# Refining a helical minibinder against a DUF177 protein

The starting design is a 70-residue minibinder that lays two helices against a DUF177 domain-containing protein from a Zetaproteobacteria bacterium.

Starting design: SLFEHRERLLDHYNEIRAGHPDDKKLLRKLRRILRDALHELNEMSENGASEEELSEAVEVYKAKLEEAAQ

Target, possibly one domain of the full protein: MFHGDIVSHRWELTLQNLPEEGYFWDTLISPREINEVSATAAEPVEGLVEDVVWQGSLVRKGQVFRLTGQWQACIRRTCCRCLRSFDWHVAGDLERDFQLGVTGPDECMDDVLDPPGHISLVDILREEIWLSWRSDVICREDCAGLCSGCGVNLNASSCRCKKVDDDHPFAVLRQLDLGKDH

Backbone model:
């Protein structure tokens, strides 16, 4: 038996044994199942706050096995403007072609696998979520961010920091009596 | 860190993709290059690669993405 206690046989497929009508799924997959340690060196997707919608099909088209799928996830992220924690909703479509054995020169196959063609739908899903990753997510389109002077979250509060864009283009007059903005 | 290098590469990919929003053939090619890059960066990090080595690998893959988009 595998060393882990959580093994999902439903996510492992052997392409050579694919049913004639293909394989179809429309399900929810838990963050634990997505992040289960596998034989690949894929990095886990941290911050998943709910089950991922995972649906697709895998069908044989001549010498090629075509996977098409759709997924939707919700990931706890930090807003790059105001630094508040929020739920980032992200979704994607995928299409990947697999071929067993040797292809011709200069082939543009996503994967060429040794027979019998073992694949993990969980590993594929985890990769696709990573391919949708962006570093600079914001909590909402109209996020006001942080005050540059005091760091307060302008979405929740206001501040009295002096505006740097004073109307003195040729001279900068400093307020020598800065008891309120110092 | 490995995470920051991966993000840098993904941000570059998204910049290129934004310039070709309806080119599915290009998108598929770019995503394959990106999958290869993410796998290589993971292997390099597991084998103790330095931050400089990871950064150089990211630059190589950024160039491959740009070449594919031409």
């Amino acid at each position: 038996m595998f060393h882990g206690d959580i093994v999902s046989h439903r996510w492992e497929l052997t392409l050579q044994n694919l049913p004639e009508e293909g394989y179809f799924w429309d399900t929810l997959i838990s963050p634990r199942e997505i992040n289960e340690v596998s034989a690949t060196a894929a990095e886990p997707v941290e911050g998943l706050v709910e089950d991922v919608v995972w649906q697709g099909s895998l069908v044989r088209k001549g010498q090629v096995f075509r996977l098409t799928g759709q997924w939707q996830a919700c990931i706890r992220r930090t807003c790059c403007r105001c630094l508040r924690s929020f739920d980032w909703h992200v979704a994607g479509d995928l299409e990947r072609d697999f071929q067993l054995g040797v292809t011709g020169p200069d082939e543009c196959m996503d994967d060429v696998l040794d027979p019998p063609g073992h694949i993990s739908l969980v590993d594929i899903l985890r990769e696709e979520i990573w391919l949708s990753w962006r570093s600079d997510v914001i909590c909402r389109e109209d996020c006001a961010g942080l005050c540059s002077g005091c760091g307060v979250n302008l979405n929740a509060s206001s501040c009295r920091c002096k505006k740097v864009d004073d109307d003195h283009p040729f001279a900068v007059l400093r307020q020598l009596d800065l008891g309120k903005d110092h | 860190s490995l995470f920051e290098h991966r993000e840098r590469l993904l941000d570059h990919y998204n910049e290129i993709r934004a310039g070709h929003p309806d080119d599915k053939k290009l998108l598929r090619k770019l995503r394959r290059i990106l999958r290869d890059a993410l796998h290589e960066l993971n292997e390099m990090s597991e084998n103790g690669a330095s931050e400089e080595e990871l950064s150089e690998a990211v630059e190589v893959y950024k160039a491959k993405l740009e070449e594919a988009a031409q």

All structures and binding effects described here come from computation, not experiment.

On the binder's first helix, F3, R6, E7, L10 and D11 face a target stretch running from W130 to S135. On its second helix, R31 and L34 rest on the target's L131, while R28, R32 and R35 reach a charged area around the target's R96, D97 and D110. Each trial mutates the binder and compares the result with the reference, the best design so far.

## Around the target's W130 and L131

Trial 1 changes R to M at position 6, and the design ranks higher. Arginine lies against the target's W130 and forms a salt bridge with its E43. Methionine keeps only the tryptophan contact, while the binder's L2 settles against E43. A nonpolar side chain probably suits the indole ring well enough to outweigh the lost charge pair. This design becomes the reference.

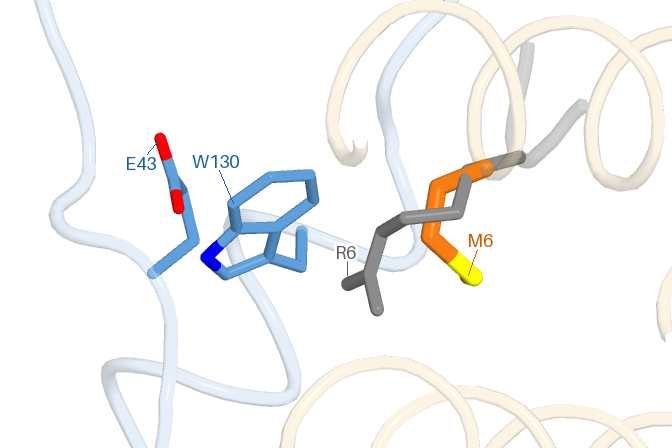
R to M at position 6 near the target's E43 and W130, with the old side chain gray, the new one orange and target residues blue. These views use one predicted model apiece and draw its polar contacts as dashes; only those that persist from model to model count as bonds in the text.

Trial 2, R to A at position 31, is predicted to be very harmful. Alanine still touches the target's L131 but cannot replace the salt bridge to its E128. Contacts also shift along the binder's first helix, though the missing charge pair is the likeliest cause.

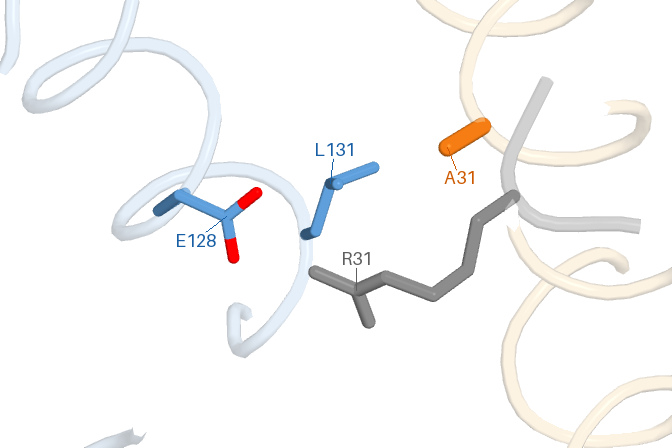
R to A at position 31, with the target's E128 and L131.

Trial 3 changes R to N at position 31 and ranks far below the reference. The variant cannot be placed reliably on the target, so its contacts are unknown. Together with alanine, it suggests that this site needs length and positive charge to engage the target's E128.

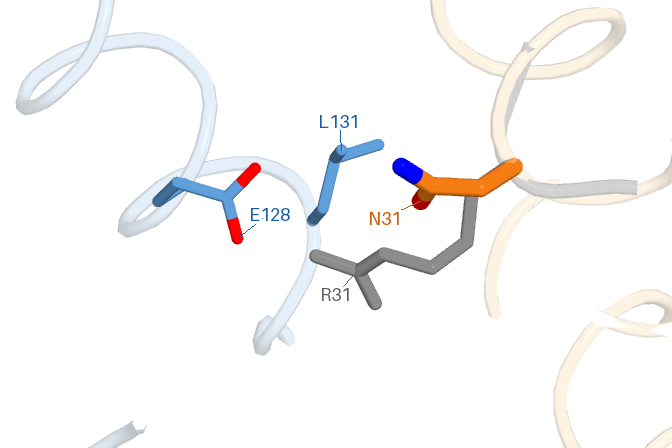
R to N at position 31, overlaid on the reference pose beside the target's E128 and L131.

In trial 4, L to M at position 38 is predicted to be harmless. Leucine touches the target's E127 and W130, whereas methionine touches its A42, W130 and L131. Either hydrophobic side chain seems to serve, and with no gain the reference keeps leucine.

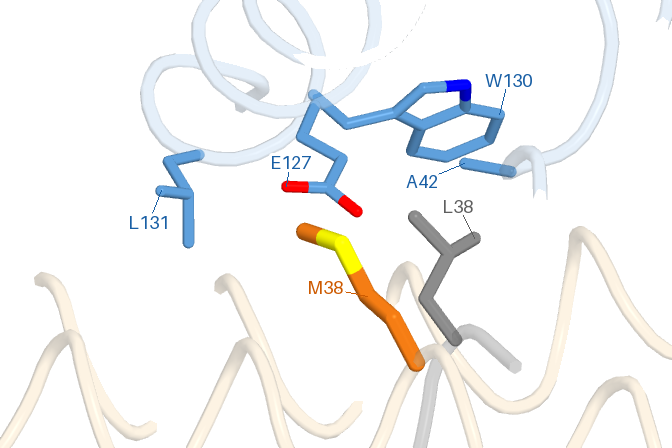
L to M at position 38, among the target's A42, E127, W130 and L131.

With L to N at position 34, trial 5 ranks far lower. Leucine makes a hydrophobic contact with the target's L131, and the asparagine variant has no dependable binding pose. A polar amide is probably costly to bury against a side chain that offers no hydrogen bonds.

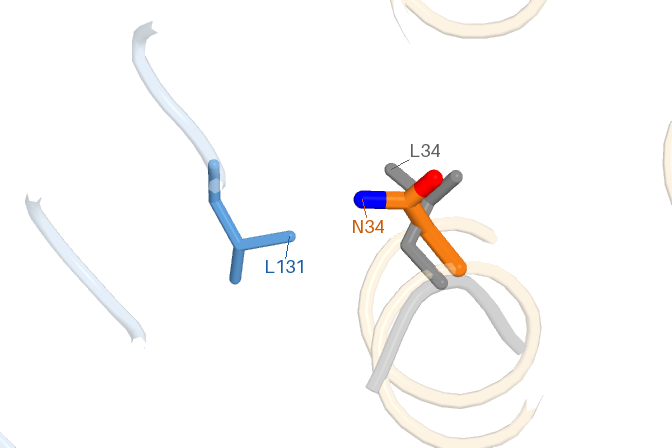
L to N at position 34, overlaid on the reference pose beside the target's L131.

## The hydrophobic patch and its flanking loops

Trial 6 changes R to A at position 32 and leaves the ranking about the same. In the reference, this arginine only grazes the target's M109 and D110, and alanine makes no lasting contact. There is apparently little to lose, unlike at the binder's neighboring R31. The reference is unchanged.

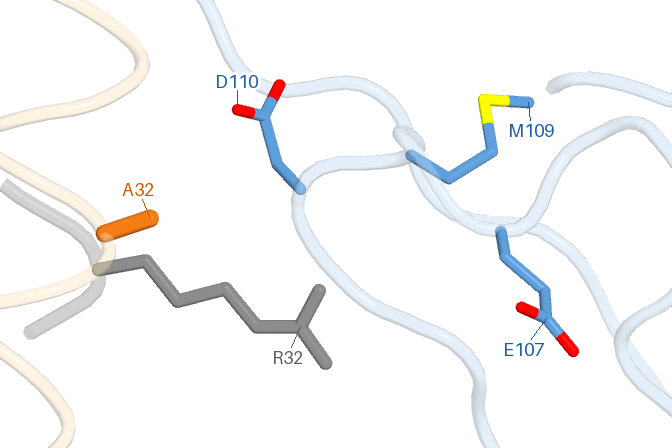
R to A at position 32, near the target's E107, M109 and D110.

Trial 7 combines L to Q at position 10 with L to P at position 38, a pair predicted to be very harmful. The binder's L10 normally meets the target's L131 and W133, and L38 meets the target's E127 and W130. No trustworthy pose emerges for the variant. Glutamine brings polarity to a hydrophobic surface and proline tends to disrupt helices, so either or both could be responsible.

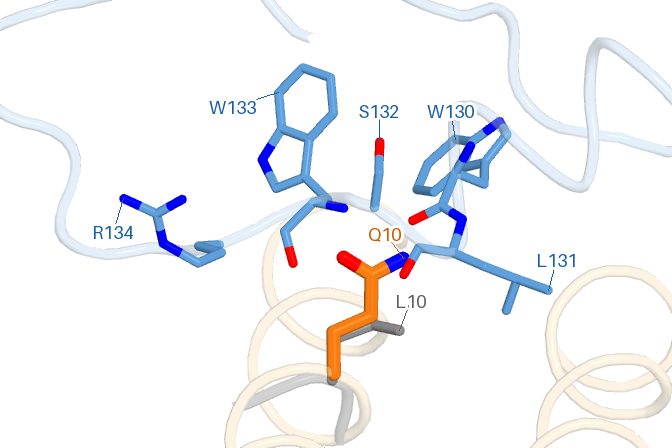
L to Q at position 10, overlaid on the reference pose along the target's W130 to R134.

Trial 8 pairs L to R at position 2 with R to K at position 28 and ranks about level with the reference. The binder's R2 stays against the target's E43 and adds a salt bridge to it. At position 28, lysine keeps the bridge to the target's D110 but loses that to D97. The effects may cancel or may each be small, and neither mutation is carried forward from this trial.

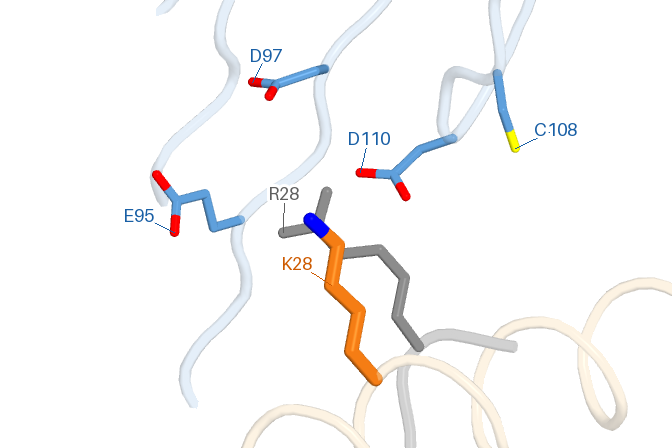
R to K at position 28, with the target's E95, D97, C108 and D110.

Trial 9, E to D at position 7, is predicted to be harmful. Glutamate hydrogen bonds to the target's W133 and lies against both W133 and S135. Aspartate retains only the S135 contact, and the binder's D11 loses its bond to that serine's backbone. Since the charge is the same, the shorter reach is the likely problem.

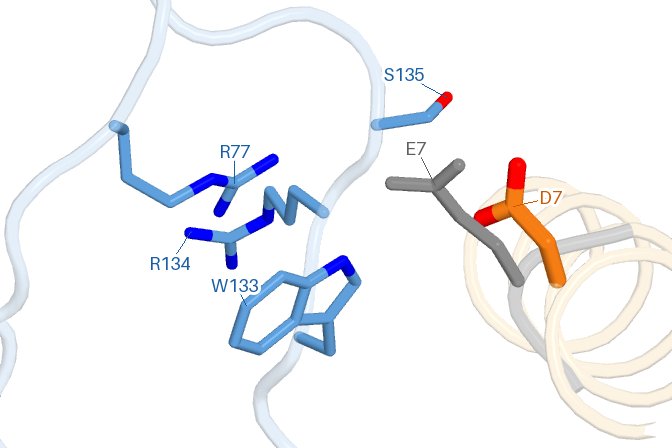
E to D at position 7, with the target's R77, W133, R134 and S135.

Changing N to K at position 42 in trial 10 is predicted to be helpful. Asparagine touches the target's A41 and A42 and hydrogen bonds to the backbone of its E43. Lysine lies along A42 and E43, and elsewhere the binder's N14 gains a bond to the target's W133 backbone. A positive charge near E43 may help, although no salt bridge appears in this model. The reference now carries M6 and K42.

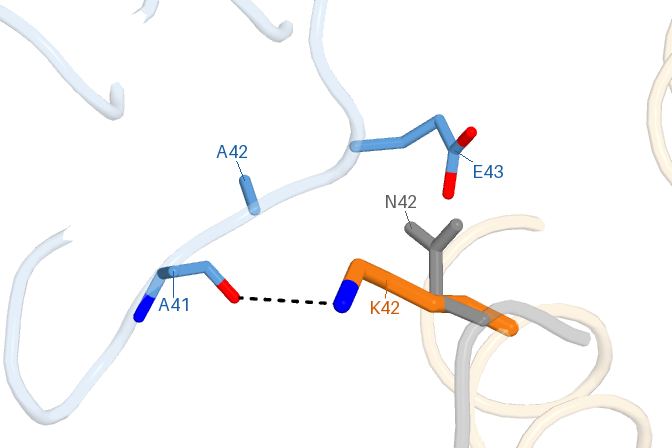
N to K at position 42, beside the target's A41, A42 and E43.

## The target's charged strand and neighboring helix

Trial 11 changes R to Y at position 28 and ranks lower. Arginine forms salt bridges with the target's D97 and D110, while tyrosine touches D110 and hydrogen bonds to the target's E95. The binder's K24 and R35 gain salt bridges, and its H39 loses a hydrogen bond. Those gains apparently do not make up for removing a positive charge from this acidic spot.

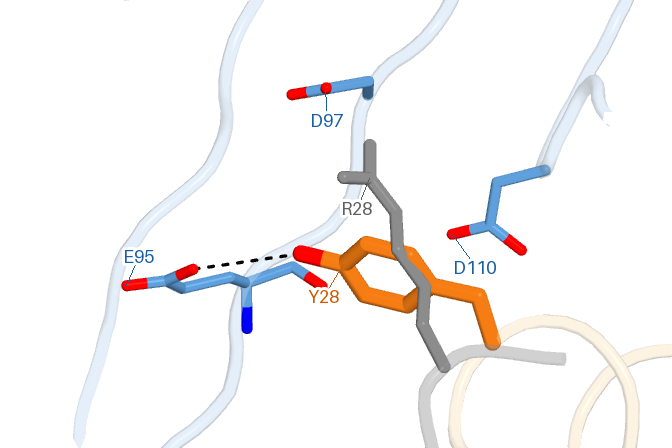
R to Y at position 28, with the target's E95, D97 and D110.

In trial 12, M to Q at position 6 is predicted to be harmful. Methionine rests on the target's W130, but the similarly sized glutamine only brushes W130 and E43. The binder's K42 gains a salt bridge, while its E7 and R35 lose theirs. Methionine has now outranked both a charged and a neutral polar residue, which points to a preference for nonpolar packing here.

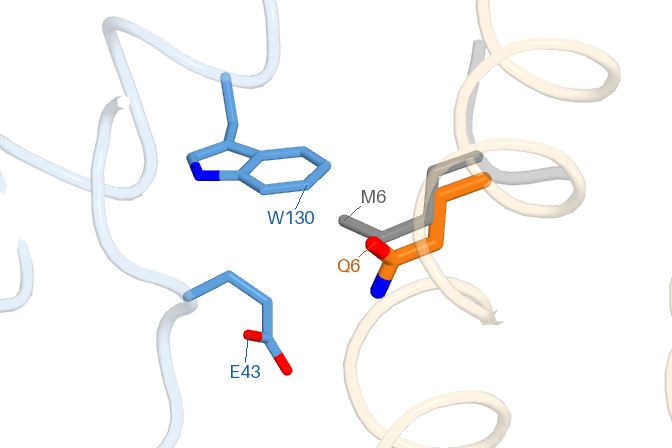
M to Q at position 6, near the target's E43 and W130.

Trial 13, L to A at position 10, ranks below the reference. Leucine sits against the target's W130 and L131, whereas alanine scarcely reaches its W130 and W133. Both are nonpolar, so this position seems to need bulk to cover the patch.

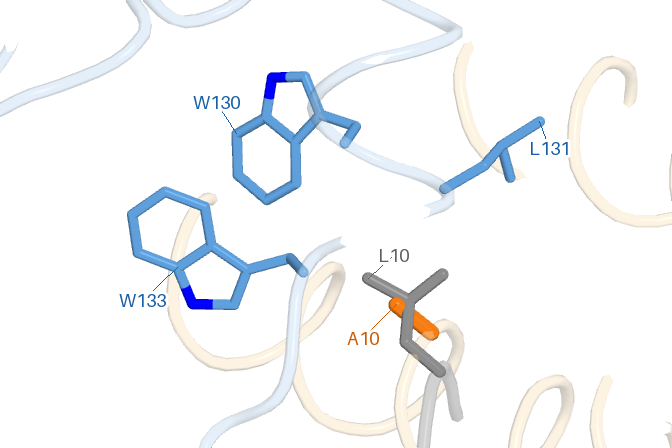
L to A at position 10, with the target's W130, L131 and W133.

With R to Y at position 35, trial 14 ranks lower. Arginine lies close to the like-charged R96 of the target, but also touches its E127 and forms a salt bridge with its D111. Tyrosine contacts the target's R96 and L131 and hydrogen bonds to E128, while the binder's E7 and R32 lose polar contacts. The nearby acidic residues probably more than offset arginine's apparent repulsion.

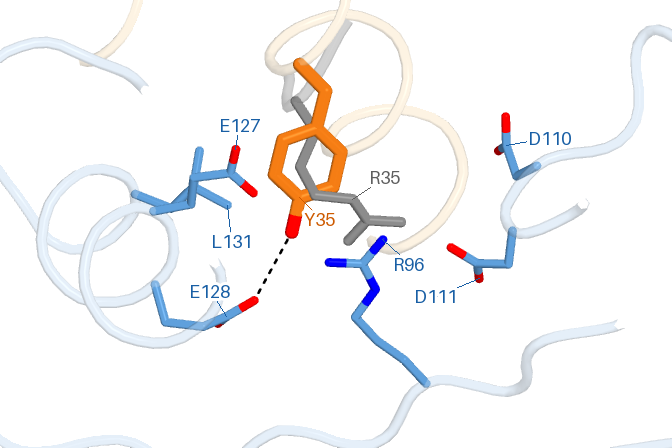
R to Y at position 35, among the target's R96, D111, E127, E128 and L131.

## The W133 loop and the interface edges

Trial 15 changes N to H at position 14, and the design ranks higher. Histidine preserves asparagine's hydrogen bond to the target's W133 backbone, adds another to the L131 backbone, and nestles against S132 and R134. Elsewhere, the binder's K42 gains a salt bridge to the target's E43, while the binder's E7 and H39 lose polar contacts. The ring's ability to both pack and hydrogen bond plausibly explains the gain, and H14 joins the reference.

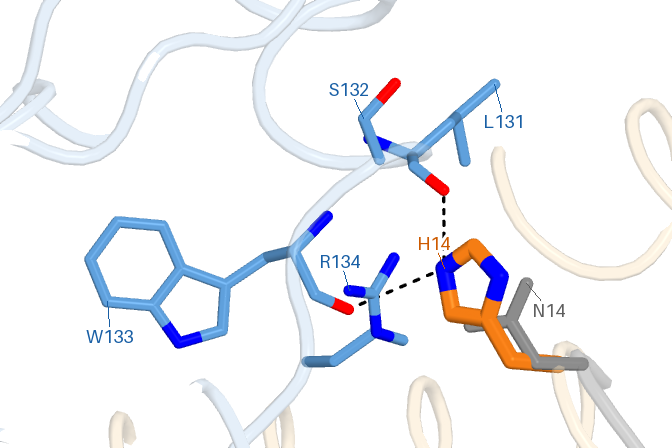
N to H at position 14, along the target's L131, S132, W133 and R134.

Trial 16, D to S at position 11, is predicted to be very harmful. Aspartate hydrogen bonds to the backbone and side chain of the target's S135, despite the like charge of its D136 nearby. Serine hardly reaches S135, and the binder's M6, E7 and H14 also lose contacts. This suggests that D11 helps seat the whole first helix.

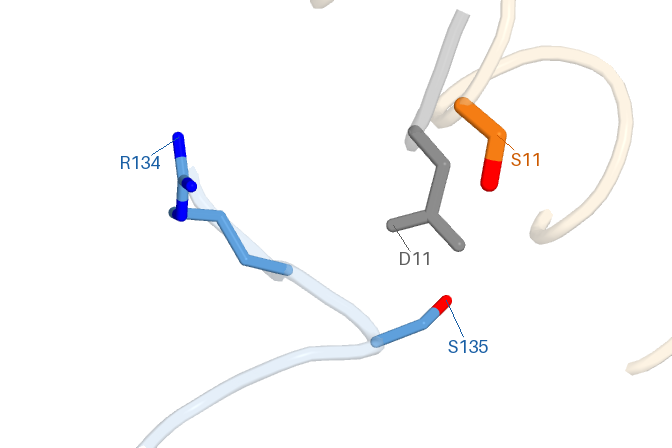
D to S at position 11, beside the target's R134 and S135.

Trial 17 combines F to L at position 3 with R to K at position 28 and ranks higher. Leucine meets the target's W130 and W133, just as phenylalanine does. Arginine in this reference pairs with the target's E95 and D97, and lysine keeps only D97. The binder's K42 also loses its salt bridge. These contacts do not explain the gain, and neither mutation can be credited alone. Both are kept.

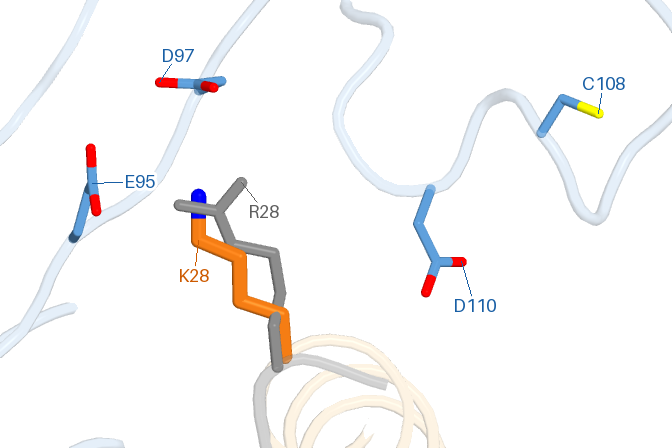
R to K at position 28, near the target's E95, D97, C108 and D110.

## The whole interface

The design from trial 17 is the best overall, ranking far above the start with a confidently predicted interface. It carries F to L at position 3, R to M at position 6, N to H at position 14, R to K at position 28 and N to K at position 42.

Final design: SLLEHMERLLDHYHEIRAGHPDDKKLLKKLRRILRDALHELKEMSENGASEEELSEAVEVYKAKLEEAAQ

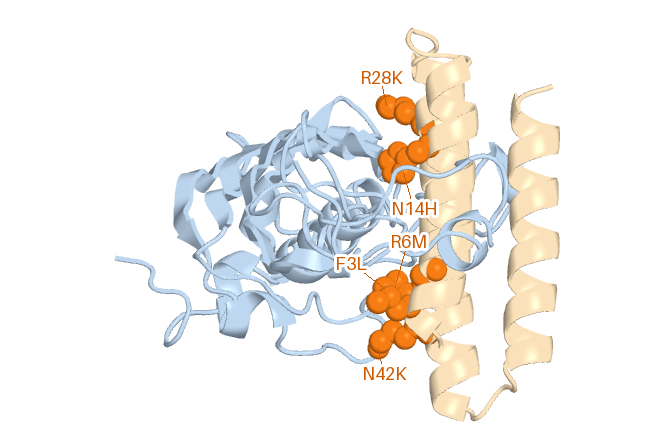
The final complex, with the target pale blue, the binder pale orange and side chains that differ from the start as orange spheres.

The predictions favor a binder that covers the target's W130, L131 and W133 with sizable nonpolar side chains: methionine at position 6 and leucine at 3, 10 and 34, with leucine or methionine at 38. Beside that patch, they favor hydrogen bonds from the binder's E7, D11 and H14 to the target's L131 to S135 stretch, including its backbone.

Toward the target's acidic residues, they favor positive charge: arginine at binder position 31 above all, arginine at 35, lysine or arginine at 28, and lysine at 42. Position 32 appears to contribute little. The changes to avoid are shortening the side chains at 7, 10 or 11, placing polar residues at 6 or 34, and removing the charge at 28, 31 or 35. Proline within the second helix is also a likely risk, though it is not tested alone.